# Designing a minibinder against dUTP diphosphatase

The target was dUTP diphosphatase from Clostridium.

Target sequence: MKNLTLKIKMMDKNLTKIGGDILGEWYDLRCSDLISLNGQDIGISKMFERTKIKYKKGDILQLGLGIATELPEGYEAVINPRSSTFKNYGFLLTNSQGVIDCTYRGQWMAMVYCTRDGEISYNDRFLQFRIQKQQPLINIEFVDELSQTKRGEGGYGSTGVK

Starting binder sequence: RTFLEIVERVEAMVRSGEVDVKSMRPGDVIPLTPTIDVYMDDKGDPQLRVNVMGVNLIHDLSN

Predicted starting complex, target first:
Amino acid sequence: MKNLTLKIKMMDKNLTKIGGDILGEWYDLRCSDLISLNGQDIGISKMFERTKIKYKKGDILQLGLGIATELPEGYEAVINPRSSTFKNYGFLLTNSQGVIDCTYRGQWMAMVYCTRDGEISYNDRFLQFRIQKQQPLINIEFVDELSQTKRGEGGYGSTGVK
Amino acid sequence: RTFLEIVERVEAMVRSGEVDVKSMRPGDVIPLTPTIDVYMDDKGDPQLRVNVMGVNLIHDLSN
């Protein structure tokens, strides 16, 4: 199996460059910019070294991640919080998981809901991503019955409780 | 005016002494405009604070 190439444009050249282990590791994503607040575009208020955002419980922040990519054909990227994201920032991703399709060339962004007061600094790691194959084309067939299986569960659609 | 332009202007004011951070104690605040101030944090470091629609952008002036 040959290695895939992910082309990354560091739109923010001052961020720590994307890196990680060769296999199986998610890549960290960093805070570059505050793009919008509570649904209001605040313009490009570019963050830089030694800057931070102090937010309050209930704020909805759209953060720029400072990169753009060319994903390999047939692949997509998925973006999740790091295991420490909630502990450190109190963030929940508003879409639960970000998905970047292979044709998107714009800056990667994330929208987070702030569950408490807190702060995030420029270049902090607060999300992670990996690449995965896109879903293949699927034909959908609607049927009245499904085949039975031998899992020992007494057939599909067995006694439901109403 | 961008956040960087504000930072550069305030840094120049600190260098010139127009904003006297050396006289500040933790908790002191020097208001510059209704949305921009300089405050001394708990560690004794001067901080630039810019309020943007209720969220604060902070820049560490201690260099």

All structures and binding outcomes here were computed rather than measured, so experiments might show something different.

## 1. R1M + H59F

R1M + H59F — predicted call: better than the starting design. On binder strand 4, H59 had lain against target F48, R50 and T51 and hydrogen-bonded to the R50 backbone. Phenylalanine gave up that bond but kept the neighbours, plausibly suiting them with a less polar ring. Binder M1 only grazed target I44, while binder E11 gained a salt bridge to target R50. Neither substitution could be credited alone, and both were carried forward in the best design so far, the incumbent.

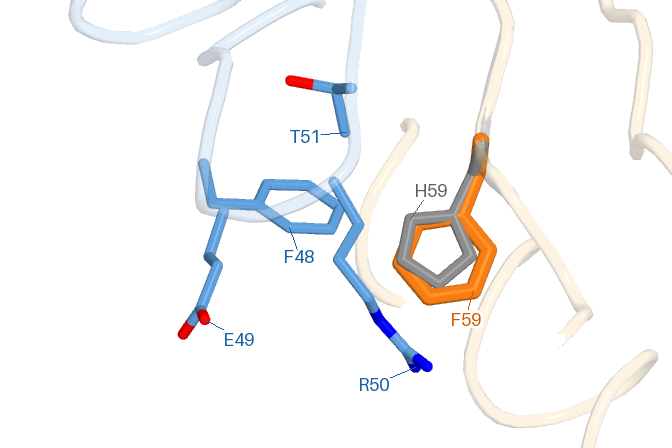
H59F beside target F48, R50 and T51, with the old side chain gray, the new one orange and target residues blue. These views use one predicted model apiece and draw its polar contacts as dashes; a bond that most other predictions lack is treated as absent in the text.

## 2. V7K + Y39W

V7K + Y39W was a large predicted loss for binding. On binder helix 1, lysine still touched target F48 as valine had, but brought a charge to a nonpolar contact, a likely cost. On strand 2, tryptophan lost the tyrosine's faint contact with target K54. The salt bridge from binder E11 also disappeared. The incumbent stayed.

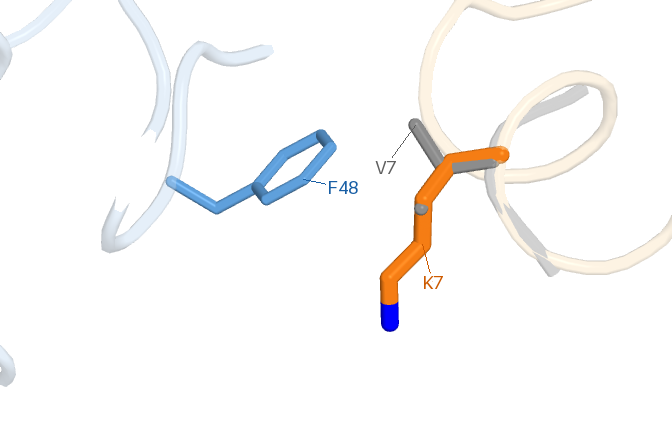
V7K beside target F48.

## 3. L4I + L57K

The binder received L4I + L57K, and the predicted outcome for binding was a steep decline. Binder L4, on helix 1, had rested against target F48, and L57, on strand 4, against target S45. The candidate could not be placed reliably, so its contacts were unknown. A β-branched residue in the helix or a charge at the interface might have been responsible. Neither was kept.

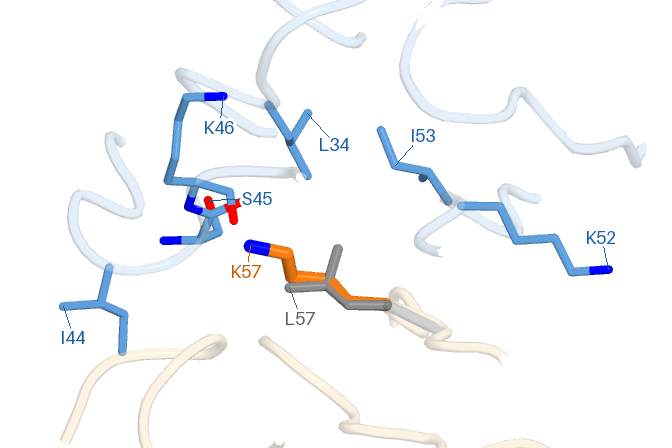
L57K laid onto the incumbent's pose, near target L34, S45 and I53.

## 4. V55N + N63D

Consider V55N + N63D, which was predicted to worsen binding greatly. On binder strand 4, V55 had touched target L37 and Y55. Asparagine kept only L37 of these and hydrogen-bonded to target D59, while the binder's G54 backbone gained a bond to target K56. Binder position 63 merely brushed target R50 in either form. The new bonds may not have repaid the loss of a nonpolar side chain, and the pair was dropped.

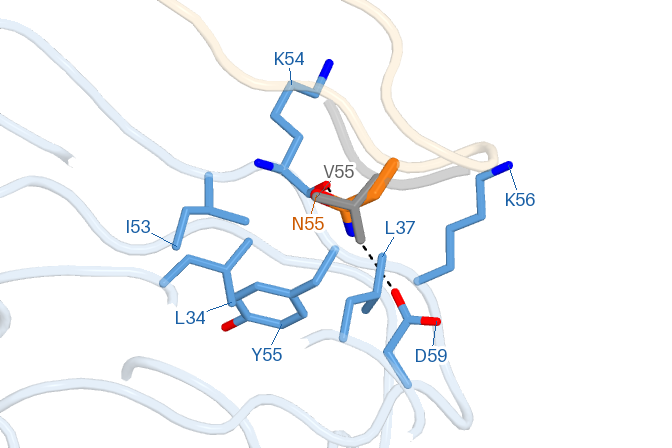
V55N among target L37, Y55, K56 and D59.

## 5. M1Y + F59H

The thing to know about M1Y + F59H is that it greatly weakened the modelled interaction. Binder position 1 remained at the fringe of target I44. Histidine kept target F48, R50 and T51 as neighbours and recovered its bond to the R50 backbone. This suggested that phenylalanine's nonpolar ring was worth more than that bond, although position 1 had again changed too. The incumbent retained M1 and F59.

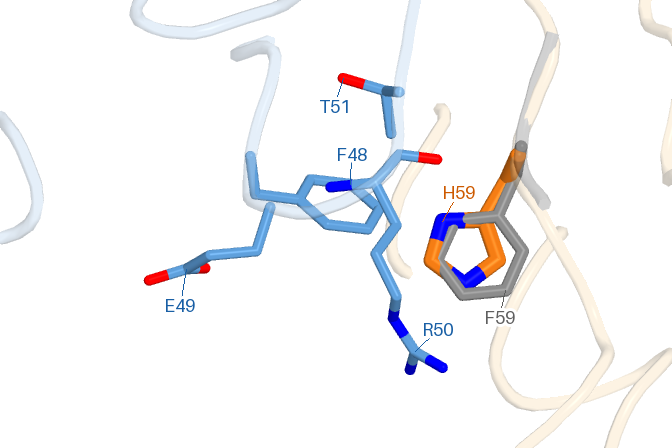
F59H beside target F48, R50 and T51.

## 6. N56Y

N56Y — predicted call: better. Both residues paired binder strand 4 with target K54 through a backbone-to-backbone hydrogen bond, and the backbone of nearby binder G54 now bonded to target K56. No new contact by the tyrosine side chain explained the gain. Tyrosine favors β-strands more than asparagine does, so it may have steadied this segment. The candidate became the incumbent.

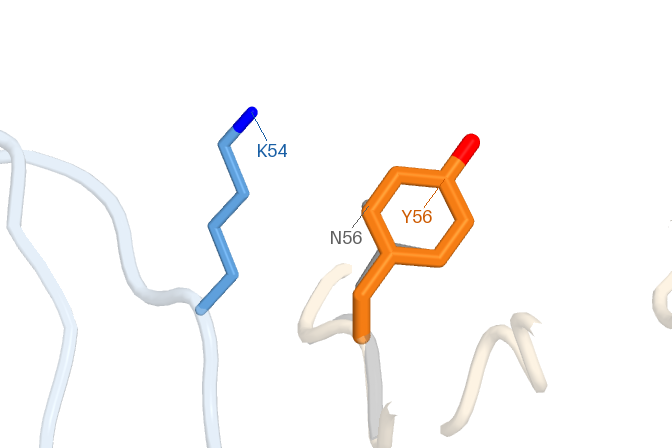
N56Y beside target K54.

## 7. T2L + Y56Q

T2L + Y56Q was a loss for predicted binding. Binder position 2, just before helix 1, scarcely reached target I44 with either side chain, and glutamine preserved the backbone pairing with target K54. The contacts did not explain the decline, though glutamine's weaker preference for strands could have contributed. The incumbent stood.

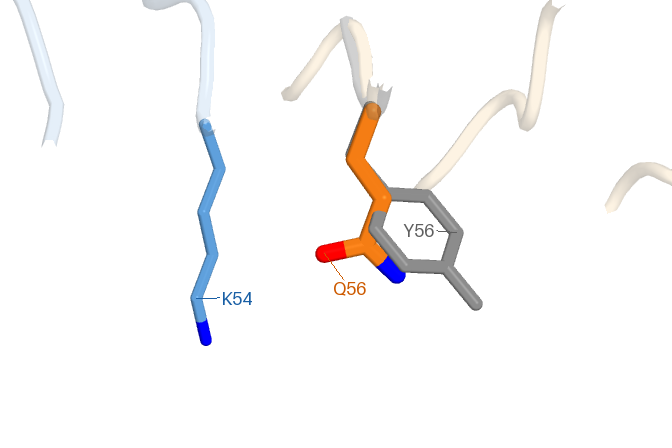
Y56Q beside target K54.

## 8. F3M + M53P

With F3M + M53P introduced, the expected outcome for binding was a sharp decline. On binder helix 1, F3 had contacted target F48 and T51 and shared a backbone bond with target I44. Binder loop residue M53 had nestled against target L37, Q40 and I42. No dependable arrangement emerged for the candidate. Removing the ring or constraining the loop with proline could each have disturbed a nonpolar contact, and both substitutions were discarded.

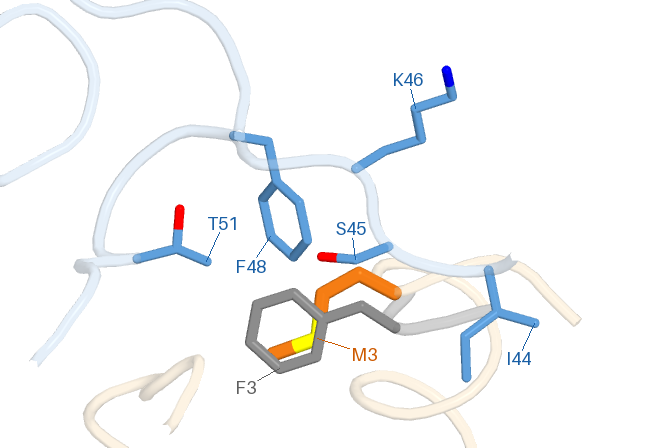
F3M near target I44, F48 and T51.

## 9. D60W

Consider D60W, which worsened predicted binding. On binder strand 4, tryptophan kept the aspartate's backbone bonds with target R50 and added side-chain contact with target R50 and K52. Binder S62 also gained a hydrogen bond to that arginine. A small acidic residue probably suited these positively charged neighbours better than a bulky ring did, despite the extra contact. D60 stayed.

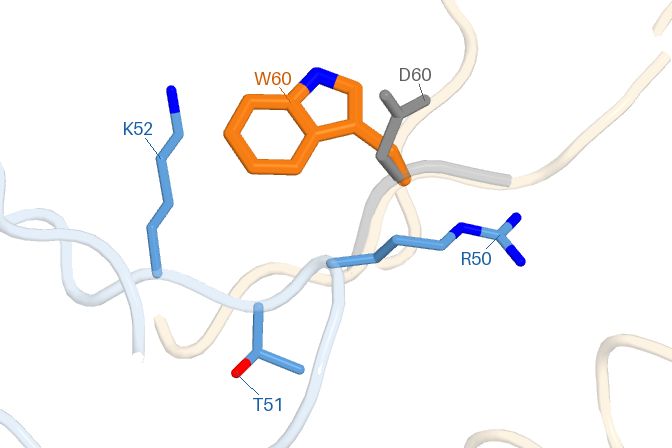
D60W beside target R50, T51 and K52.

## 10. L61P

The point about L61P is that it severely weakened the computed interaction. This binder loop position only skimmed target R50 before and after, but its neighbour D60 lost a backbone hydrogen bond to that arginine. A new salt bridge from binder D60 to target K52 and a contact from binder V52 to target I44 did not compensate. Proline's restricted backbone may have distorted the exit from strand 4. L61 was retained.

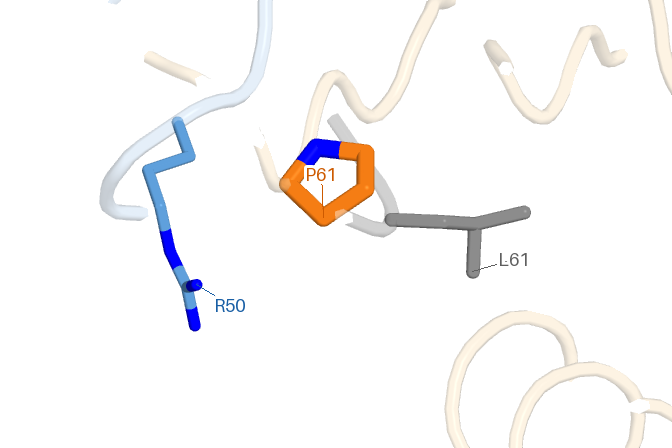
L61P beside target R50.

## 11. L57Y

L57Y — predicted call: far worse. Leucine on binder strand 4 had touched target S45, whereas tyrosine reached target L34, M47 and I53. Meanwhile, binder M53 lost contact with target L37, and binder G54 lost its bond to target K56. Accommodating the larger ring and its hydroxyl among nonpolar residues may have displaced the adjoining binder loop. The incumbent was unchanged.

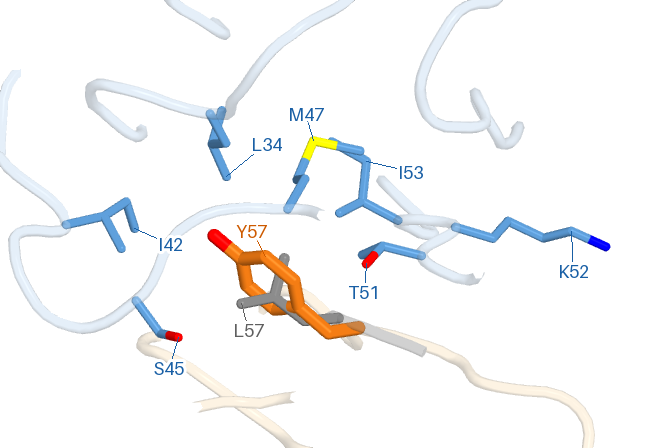
L57Y among target L34, S45, M47 and I53.

## 12. V7R + D60E

V7R + D60E was a heavy loss for modelled binding. Arginine on binder helix 1 maintained the valine's contact with target F48 but put a positive charge near target R50, suggesting repulsion. On strand 4, glutamate formed a salt bridge with target K52 and kept the backbone pairing with R50, but lost the other bond to it. Binder V52 also picked up target I44. The two substitutions' effects could not be separated, and neither was adopted.

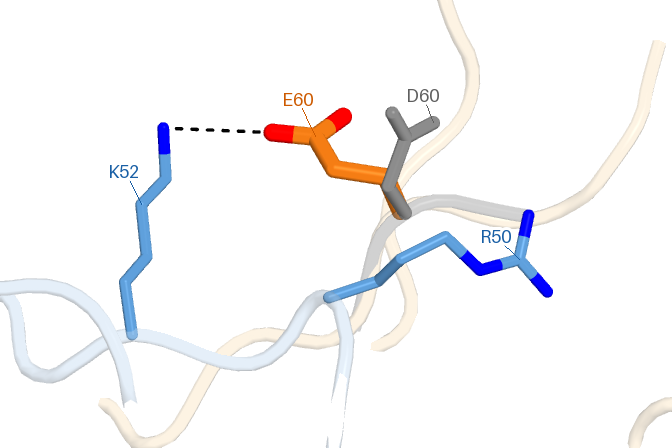
D60E beside target R50 and K52.

## 13. M1R + V55N

The binder was given M1R + V55N, and predicted binding declined steeply. The restored arginine, like methionine, hardly touched target I44. Asparagine kept the valine's contact with target L37 and again bonded to target D59. V55N had now fared badly with two different partners, which suggested, without isolating it, that this strand position favored a nonpolar, β-branched residue. The incumbent held.

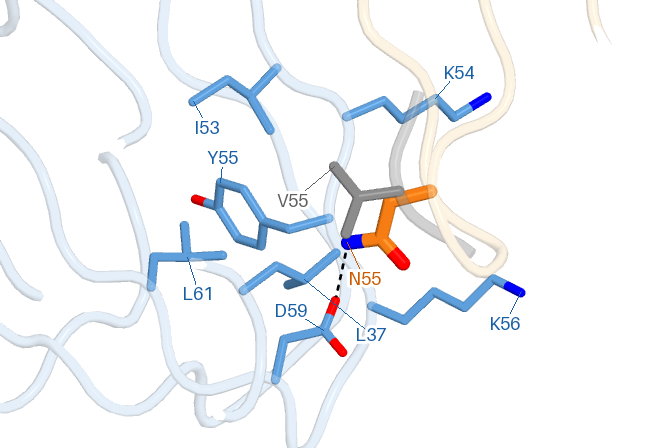
V55N near target L37, Y55 and D59.

## 14. D60S + L61F

Consider D60S + L61F, which made expected binding much worse. Serine preserved the backbone pairing between binder strand 4 and target R50 but lost the additional bond to that residue. In the following loop, phenylalanine made as little contact with R50 as leucine had. Removing an acid beside basic target residues was one plausible cost, and the added bulk another. Both substitutions were left behind.

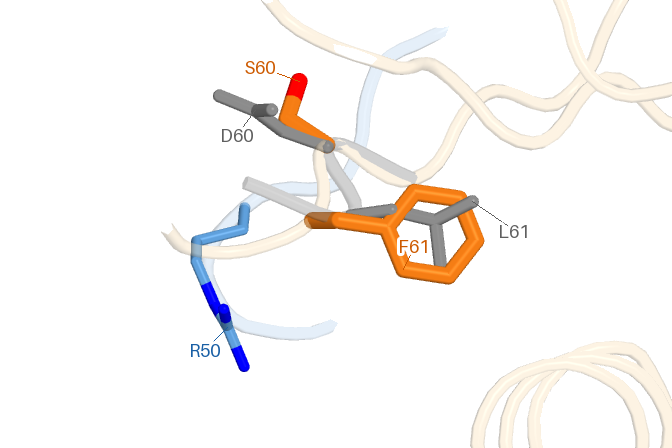
D60S + L61F beside target R50.

## 15. F3L

The thing to know about F3L is that it greatly weakened the predicted interaction. Leucine on binder helix 1 retained the backbone bond with target I44 and still met target F48 and T51, so the contact partners offered no explanation. Phenylalanine's broad aromatic face may have fitted against F48 in a way the smaller side chain could not. F3 stayed.

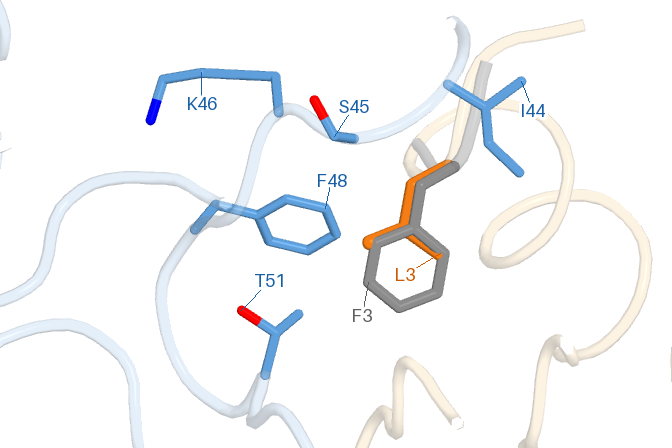
F3L near target I44, F48 and T51.

## 16. F59M

F59M — predicted call: far worse. Methionine on binder strand 4 touched the same target residues, F48, R50 and T51. Since this substitution came alone, it suggested that being nonpolar was not enough here, and that the flat, rigid ring mattered too. The incumbent kept F59.

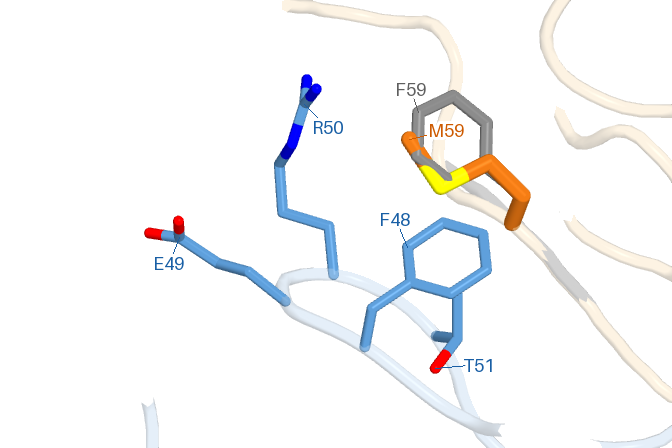
F59M beside target F48, R50 and T51.

## 17. Y56K + S62T

Y56K + S62T was a predicted loss for binding. Lysine preserved the strand's backbone bond with target K54, though it favors strands less than tyrosine and shares that partner's charge. In the binder's final loop, threonine lost the serine's backbone bond to target R50. Binder M53 also parted from target L37. Either substitution could have contributed, and neither was carried forward.

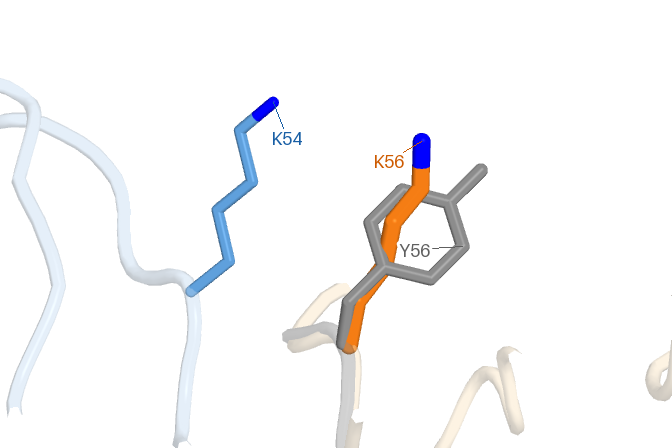
Y56K beside target K54.

## 18. L57F + L61M

After L57F + L61M, the computed outcome for binding was a decline. Phenylalanine on binder strand 4 kept target S45 and added target L34, I42 and I53, while binder position 61 remained marginal to target R50. As with L57Y, binder G54 lost its bond to target K56, again suggesting that a ring here unsettled the loop. The incumbent remained.

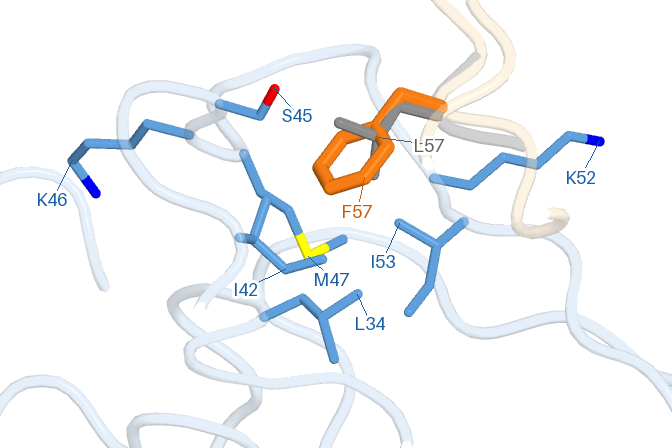
L57F among target L34, I42, S45 and I53.

## The overall best design

Candidate 6, carrying R1M + H59F + N56Y, was the best design. It was predicted to bind far better than the start, with a confidently modelled interface.

Final binder sequence: MTFLEIVERVEAMVRSGEVDVKSMRPGDVIPLTPTIDVYMDDKGDPQLRVNVMGVYLIFDLSN

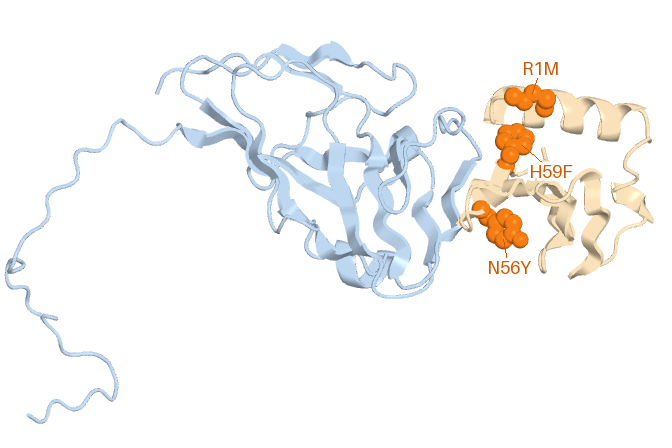
The whole final complex, with the target pale blue, the binder pale orange and the side chains that differ from the start as orange spheres.

## What this target wants from a binder

The predictions favored a binder strand paired with the target's backbone, joining binder Y56, I58 and D60 to target K54, K52 and R50, respectively. Among the residues tried, strand-forming tyrosine did best at 56, and small, acidic aspartate at 60.

They also favored a nonpolar cluster around target F48, with phenylalanine at binder positions 3 and 59 supported by aliphatic L4 and V7. Beside it, binder E11 supplied a negative charge for target R50. Binder V52, M53 and V55 covered a second nonpolar patch at target L37 and I42, while binder position 57 preferred leucine to a ring.

On the binder, the predictions argued against replacing the rings at 3 and 59, adding bulk at 57 or 60, and placing proline at 61. Less certainly, because the substitutions came in pairs, they disfavored positive charge at 7 or 57, asparagine at 55 and proline at 53. Extra contacts or hydrogen bonds alone were no assurance of better predicted binding.